The target is a DUF4325 domain-containing protein from Gammaproteobacteria, possibly just one domain of it.

Target sequence: MTKKVVNIDLKKLTGRVFVGRSNGQAARKHFKLDQYSPKENILVFLVPNDTISINSSFFLGLFGRDVQNIGDFKKFFNYVDISKVDERFKEQLQVAVKRSLGSSNYGL

Starting nanobody, numbered sequentially along the chain: EVQLVESGGGLVQAGDSLRLSCTASGRTSSSNNIAWFRQAPGKEREFVSVIYRFIDEGDYADSVRGRFSISADSAKNTVYLQMNSLKPEDTAVYYCAVLGLNSDGEVTDLSAYDHWGQGTQVTVSS

Predicted complex (target, then binder):
């Protein structure tokens, strides 16, 4: 049983500054992410190499629903694969997910 | 120091169409979203439409969905609001505004917007 790989490629967008929750939510609608599920899909997140910035509000506007529905850091990143994202952005995206999940009693 | 200038307002009859323009000077980024709001006499300023320029897609208040269409021309740094099937209830001063890049507010929230135009009057007679 093989999951379908889907590229979520920000190169298809016109800007290179990816900031703000409303822009992330609009991007979610644009890429029609609600049609995918962790059981059937892997979403490969691609950020163009000429990207000026990407912030946690944009990322969580785009994927925050999946973060909450999956509820687990490792399982989320198995679903949304950021392995091809430039290292200069990866840590920020990982911190964003940890913070989004960090309402648990474990603390941070 | 962003300046927004609306144009294209006027007096029309119910059922007519009208196209508003919002031209920005000093604008910097396709990540800045542009919205239209309107204010009828004696009413609060209300959301009409927003364009998400980085994906070239719009969203609309329910009262105008299906009748109004928002678009952008990046070469002219201009956003358009095409208003079809106009009703007397659409009579208002129409304002364009720039959404703040770091705002966590809803696109319908007036406080989310950093810069506003002076407005253009649209009057729809029955």
């Amino acid at each position: 049983m093989t999951k379908k790989v889907v590229n979520i490629d920000l190169k298809k967008l016109t800007g290179r500054v990816f900031v703000g929750r409303s822009n992330g939510q609009a991007a979610r609608k644009h890429f029609k992410l609600d049609q995918y599920s962790p059981k059937e899909n892997i979403l490969v997140f691609l950020v163009p190499n000429d990207t000026i910035s990407i912030n946690s509000s944009f990322f969580l506007g785009l994927f925050g629903r999946d973060v909450q529905n999956i509820g687990d850091f490792k399982k989320f990143f198995n679903y949304v694969d950021i392995s091809k994202v430039d290292e200069r952005f990866k840590e920020q995206l990982q911190v964003a997910v940890k913070r989004s999940l960090g309402s648990s009693n474990y603390g941070l | 120091e962003v300046q927004l200038v609306e144009s294209g307002g006027g007096l029309v009859q119910a059922g007519d169409s009208l196209r508003l323009s919002c031209t920005a000077s000093g604008r910097t980024s396709s990540s800045n979203n542009i919205a239209w709001f309107r204010q009828a006499p004696g009413k609060e300023r209300e959301f009409v439409s927003v364009i998400y320029r980085f994906i070239d897609e719009g969203d609309y208040a329910d009262s105008v969905r299906g009748r109004f269409s928002i678009s952008a021309d990046s070469a002219k740094n201009t956003v358009y609001l095409q208003m079809n099937s106009l009703k007397p209830e659409d009579t208002a001063v129409y304002y364009c505004a720039v959404l703040g890049l770091n705002s966590d507010g809803e696109v319908t929230d007036l406080s989310a917007y950093d810069h506003w135009g002076q407005g253009t009057q649209v009057t729809v007679s029955s």

The structures and binding effects described here are computed, not measured, so however plausible they seem, they remain predictions.

The first variant, L99K/L101Y, changes two leucines in the binder's CDR3: L99 grazes target S22, and L101 rests against target V19. The model estimates a large boost in binding, and this becomes the baseline. Y101 still covers V19, while K99 has no lasting contact. Elsewhere, binder E106 gains a salt bridge to target R21, and binder F54 loses a hydrogen bond to target T14. The gain may be partly indirect, through the shape of CDR3, and cannot be assigned to either replacement alone.

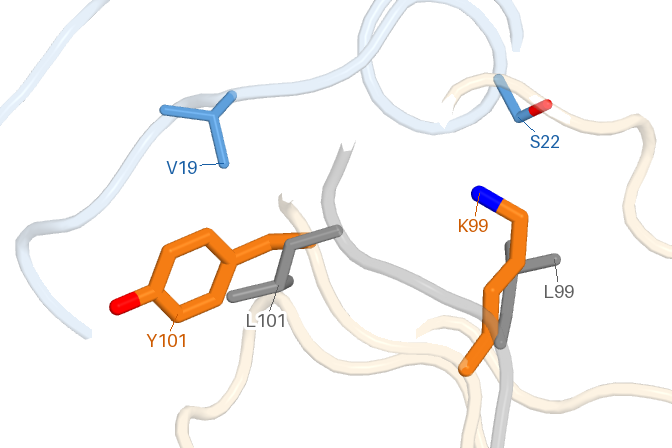
L101Y and L99K near target V19 and S22, with old side chains in gray, new ones in orange and target residues in blue. Each close-up shows one of several predicted models, with close polar atoms joined by dashes; the text follows the consensus of the predictions, so the two can differ.

N33D/E57T alters two polar contacts. In CDR1, N33 hydrogen-bonds to target N23; in CDR2, E57 lies against target H30 and hydrogen-bonds to it. This variant is predicted to bind far less readily, and the baseline stays. The model finds no reliable placement for it. Aspartate trades a hydrogen-bond donor for a charge, and threonine may be too short to reach H30; either could be responsible.

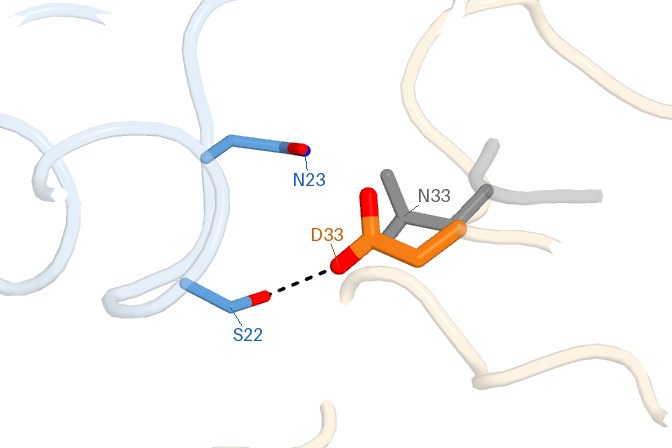
N33D beside target S22 and N23.

S29L/Y52S replaces a CDR1 serine that brushes target V17 and a CDR2 tyrosine that leans on A26 in a target helix. In the prediction, the pair strongly disfavors binding and is dropped. No convincing complex emerges. I suspect serine leaves a gap where the ring met the helix, although L29 may contribute.

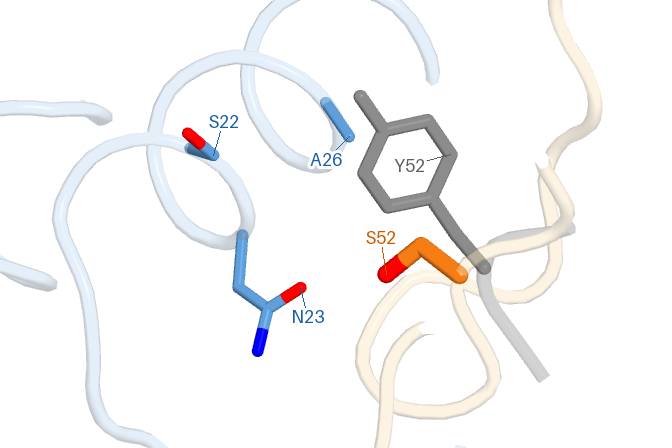
Y52S near target S22, N23 and A26, with the variant superposed on the earlier design's pose.

S29Y/V107M enlarges two marginal binder residues: S29, by target V17, and V107 in CDR3, which just reaches target S22. The predicted advantage goes plainly to the baseline, which we keep. Neither new side chain holds a contact with the target, so the added bulk appears to buy nothing, but the contacts do not explain the loss.

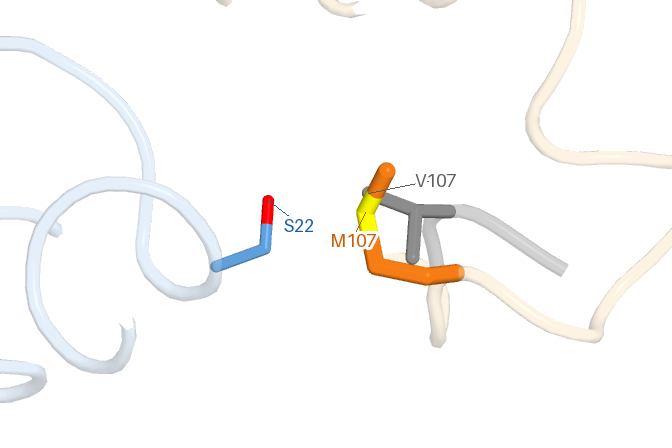
V107M beside target S22.

Y52Q/I55T makes two CDR2 residues more polar. Y52 lies on target A26, and I55 sits among target L13, A26 and H30. The calculation places this variant far below the baseline, and it is set aside. Its position on the target is uncertain. Both replacements take nonpolar surface away from a largely hydrophobic patch, which is the likely cost.

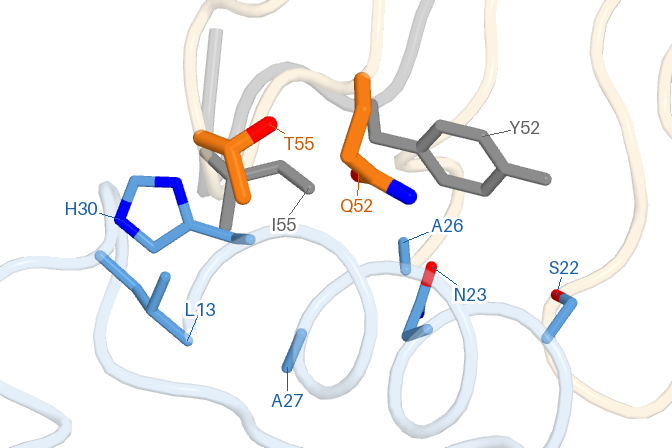
I55T and Y52Q with target L13, S22, N23, A26, A27 and H30.

F54Y/E57V also lies in CDR2. F54 nestles among target L13, N23, A27 and F58, its backbone hydrogen-bonded to that of target T14, while E57 engages target H30. The model estimates sharply diminished binding, so the baseline stands. It cannot dock the variant with confidence. A tyrosine hydroxyl may fit poorly in that mostly nonpolar pocket, and the valine side chain cannot hydrogen-bond to H30.

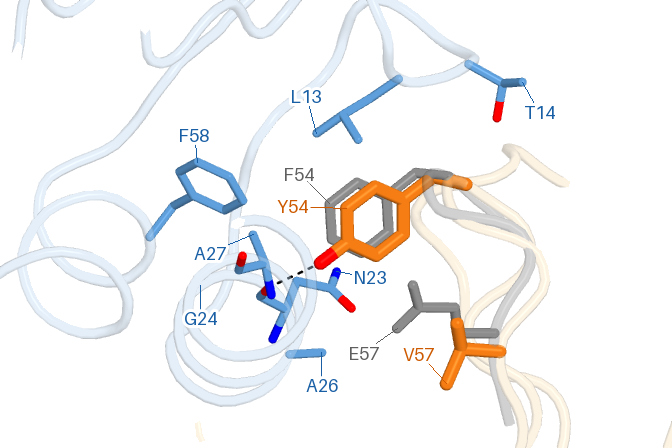
F54Y and E57V with target L13, T14, N23, G24, A26, A27 and F58.

S29L/Y52T/Y101N touches all three binder loops, at the residues next to target V17, A26 and V19, respectively. The binder is now expected to engage the target far less readily, and none of the three is kept. There is no dependable pose to inspect. Two aromatic rings give way to small polar groups, probably leaving both A26 and V19 poorly covered.

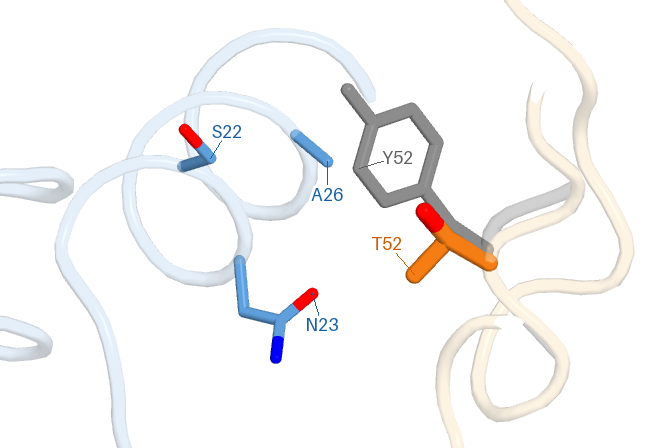
Y52T near target S22, N23 and A26.

I55L/G105L reshapes the CDR2 side chain that meets target L13, A26 and H30, and replaces a CDR3 glycine that skims target S22. The pair is predicted to favor binding clearly, and it becomes the baseline. L55 keeps all three partners and adds target A27. The backbone of L105 hydrogen-bonds to S22, and binder D104 now lies against target R21. Leucine branches farther from the backbone than isoleucine and may fit the patch better, while losing a glycine may steady CDR3. The two effects cannot be separated here.

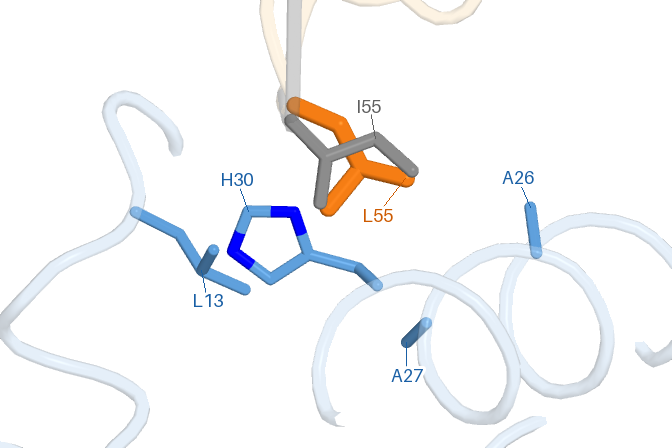
I55L among target L13, A26, A27 and H30.

K99L/Y101I restores the original leucine where K99 grazes target S22, and swaps the ring over target V19 for a branched aliphatic group. The computed comparison plainly favors the baseline, which is retained. Yet the variant gains contacts: L99 meets S22, I101 touches target V19 and G20 and hydrogen-bonds through its backbone to target R21 and S22, and the backbone of binder G100 also bonds to S22. Meanwhile, binder S31 loses its hydrogen bond to target V17, and L55 leaves A27. CDR3 may be settling in at the other loops' expense.

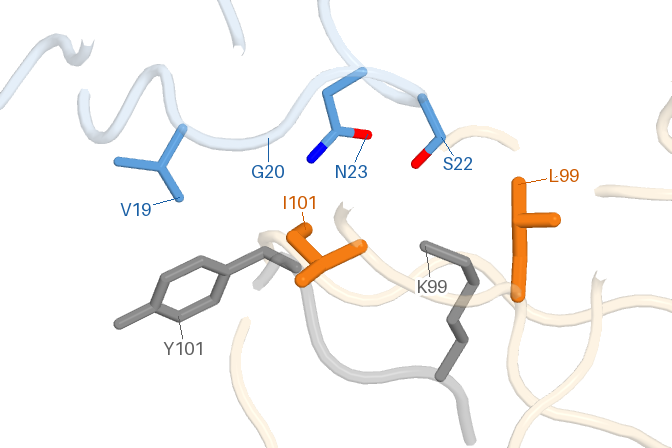
Y101I and K99L with target V19, G20, S22 and N23.

N33K/R53Y replaces the CDR1 asparagine bonded to target N23 and a CDR2 arginine whose backbone hydrogen-bonds to target T14. Its predicted binding falls far below the baseline, and we leave it behind. The model settles on no clear arrangement. Both variants that put a charge at 33 have fared badly, suggesting that the compact, neutral amide suits N23, though each carries a second replacement.

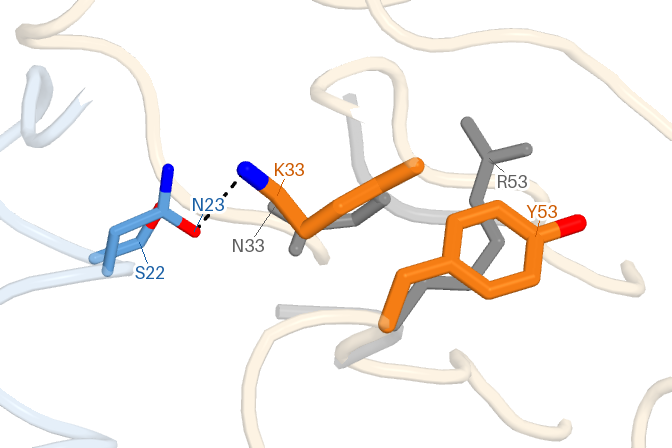
N33K and R53Y near target S22 and N23.

F54Y/D104I adds a hydroxyl to the ring that now contacts target L13, F18, N23, A27 and F58, and removes the CDR3 acid next to target R21. The model estimates a large drop in binding, leaving the baseline unchanged. No trustworthy pose results. F54Y has now fared badly with two different partners, which points to a pocket intolerant of the hydroxyl, although losing the charge beside R21 could also matter.

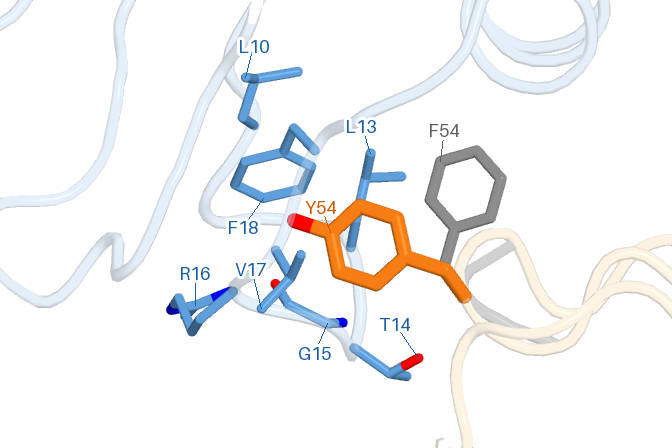
F54Y with target L10 and L13 through F18, the variant superposed on the earlier design's pose.

S31M/Y52H/D104W changes a CDR1 serine that hydrogen-bonds to target N23 and to the backbone of target V17, along with the residues against target A26 and R21. This binder is predicted to bind much less readily and is discarded. Its docking is unresolved. Methionine and tryptophan may crowd sites that held small residues, and histidine offers A26 a smaller, more polar ring.

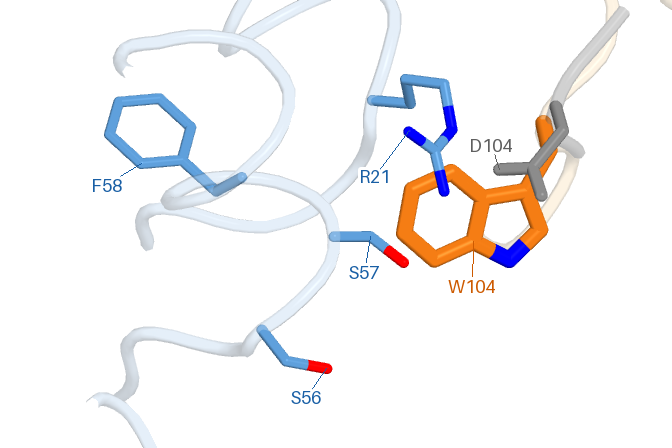
D104W near target R21, S56, S57 and F58, with the variant superposed on the earlier design's pose.

Y101F/E106L/V107Y is confined to CDR3, where Y101 covers target V19, and E106 and V107 only brush target Q25 and S22. The set is computed to disfavor binding strongly, so the baseline holds. F101 still meets V19, but L106 and Y107 find no stable partner, and binder D104 loses touch with target R21. The loop may have shifted, though these modest changes hardly explain so large a loss.

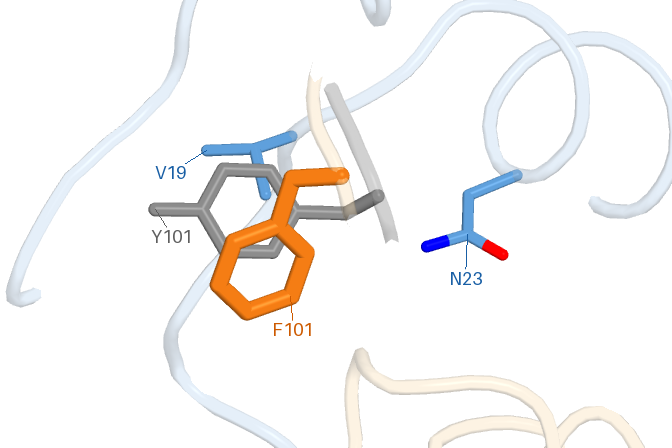
Y101F beside target V19 and N23.

S31A/Y52F/D59E removes hydroxyls from S31, bonded to target V17 and N23, and from Y52, against target A26. It also lengthens a CDR2 acid that only just reaches target K29. The predicted advantage goes clearly to the variant, which becomes the baseline. A31 gives up the bond to V17 but keeps the backbone bond to N23, F52 contacts N23 as well as A26, and E59 forms a salt bridge with K29. Glutamate's extra reach and a closer-fitting ring are both plausible reasons. Unlike the earlier replacements at 52, phenylalanine preserves the six-membered ring.

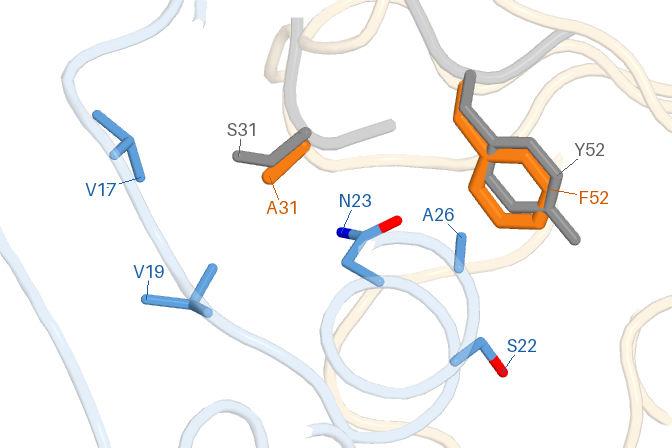
S31A and Y52F with target V17, V19, S22, N23 and A26.

E106G/T108S trims two CDR3 residues: E106 grazes target Q25, and T108 has no persistent contact. The calculation puts it about level with the baseline, which we keep. G106 brushes target S22, and S108 stays out of contact. Neither original side chain seems to contribute much at this stage, despite the salt bridge E106 made earlier.

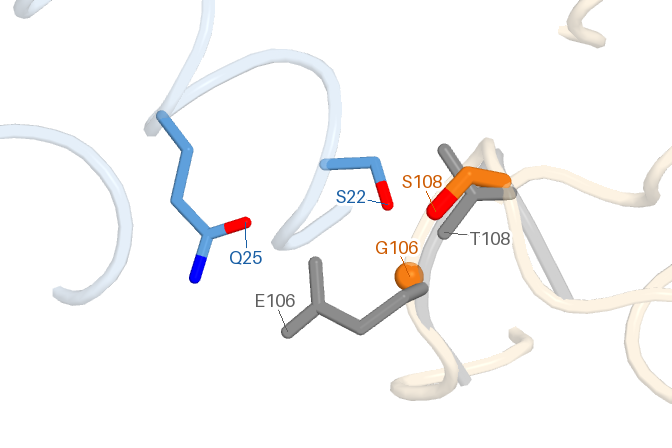
E106G and T108S near target S22 and Q25.

A31S/Y101F/D104L returns serine to the position whose backbone bonds to target N23, removes the hydroxyl from the ring on target V19, and replaces the acid beside target R21. The model estimates plainly diminished binding, and the baseline stays. S31 regains its bond to target V17, F101 keeps V19, and L104 lies against R21 with a backbone hydrogen bond to it. The contacts alone do not explain the decline. Losing a negative charge near the arginine may cost something, as may losing the tyrosine hydroxyl.

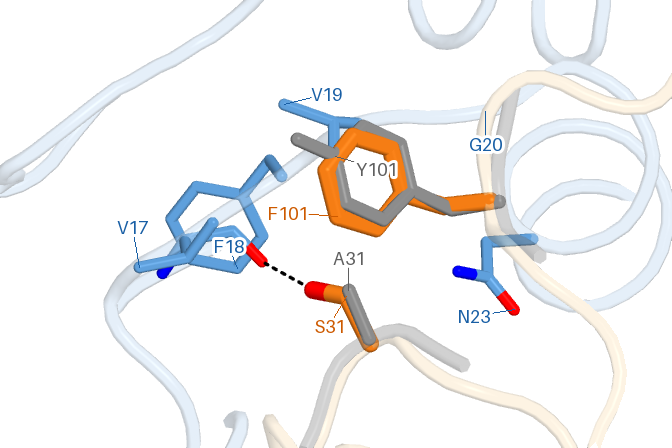
A31S and Y101F with target V17, F18, V19, G20 and N23.

The best design overall carries S31A/Y52F/I55L/D59E/L99K/L101Y/G105L. It is predicted to bind far better than the starting nanobody, with a confidently modelled interface.

Final sequence: EVQLVESGGGLVQAGDSLRLSCTASGRTSSANNIAWFRQAPGKEREFVSVIFRFLDEGEYADSVRGRFSISADSAKNTVYLQMNSLKPEDTAVYYCAVKGYNSDLEVTDLSAYDHWGQGTQVTVSS

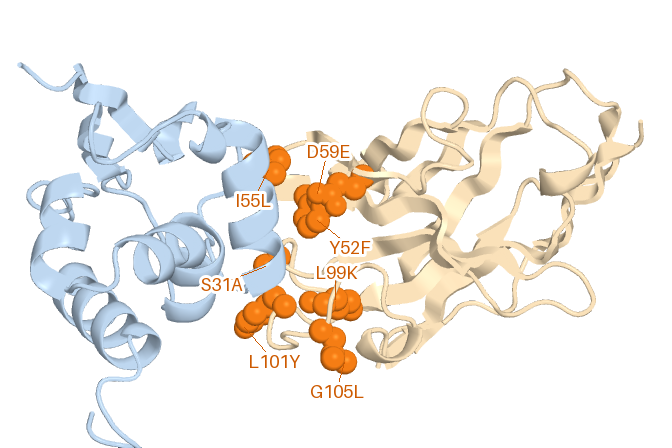
The final complex, with the target in pale blue, the binder in pale orange and side chains that differ from the start as orange spheres.

For this target, the predictions favor a hydrophobic CDR2 core. Binder F54 fills the pocket formed by target L13, F18, N23, A27 and F58 while its backbone bonds to target T14. Beside it, leucine at 55 covers target L13, A26, A27 and H30, and phenylalanine at 52 lies across target N23 and A26.

Around that core, they favor well-matched polar partners: asparagine at 33 and the backbone of a small residue at 31 for target N23, and glutamates at 57 and 59 for target H30 and K29. In CDR3, the preferred set is lysine at 99, which hydrogen-bonds to target S22 in the final model, tyrosine at 101 over target V19, aspartate at 104 beside target R21, and leucine at 105.

The predictions argue against small or more polar residues at 52, threonine at 55, tyrosine at 54, a charge at 33, shortening E57, and hydrophobic replacements for D104. Extra bulk at the marginal positions 29 and 107 brings no predicted benefit, and additional contacts do not guarantee one either. Because every variant combines replacements, these preferences are inferences, firmest where the same pattern recurs with different partners.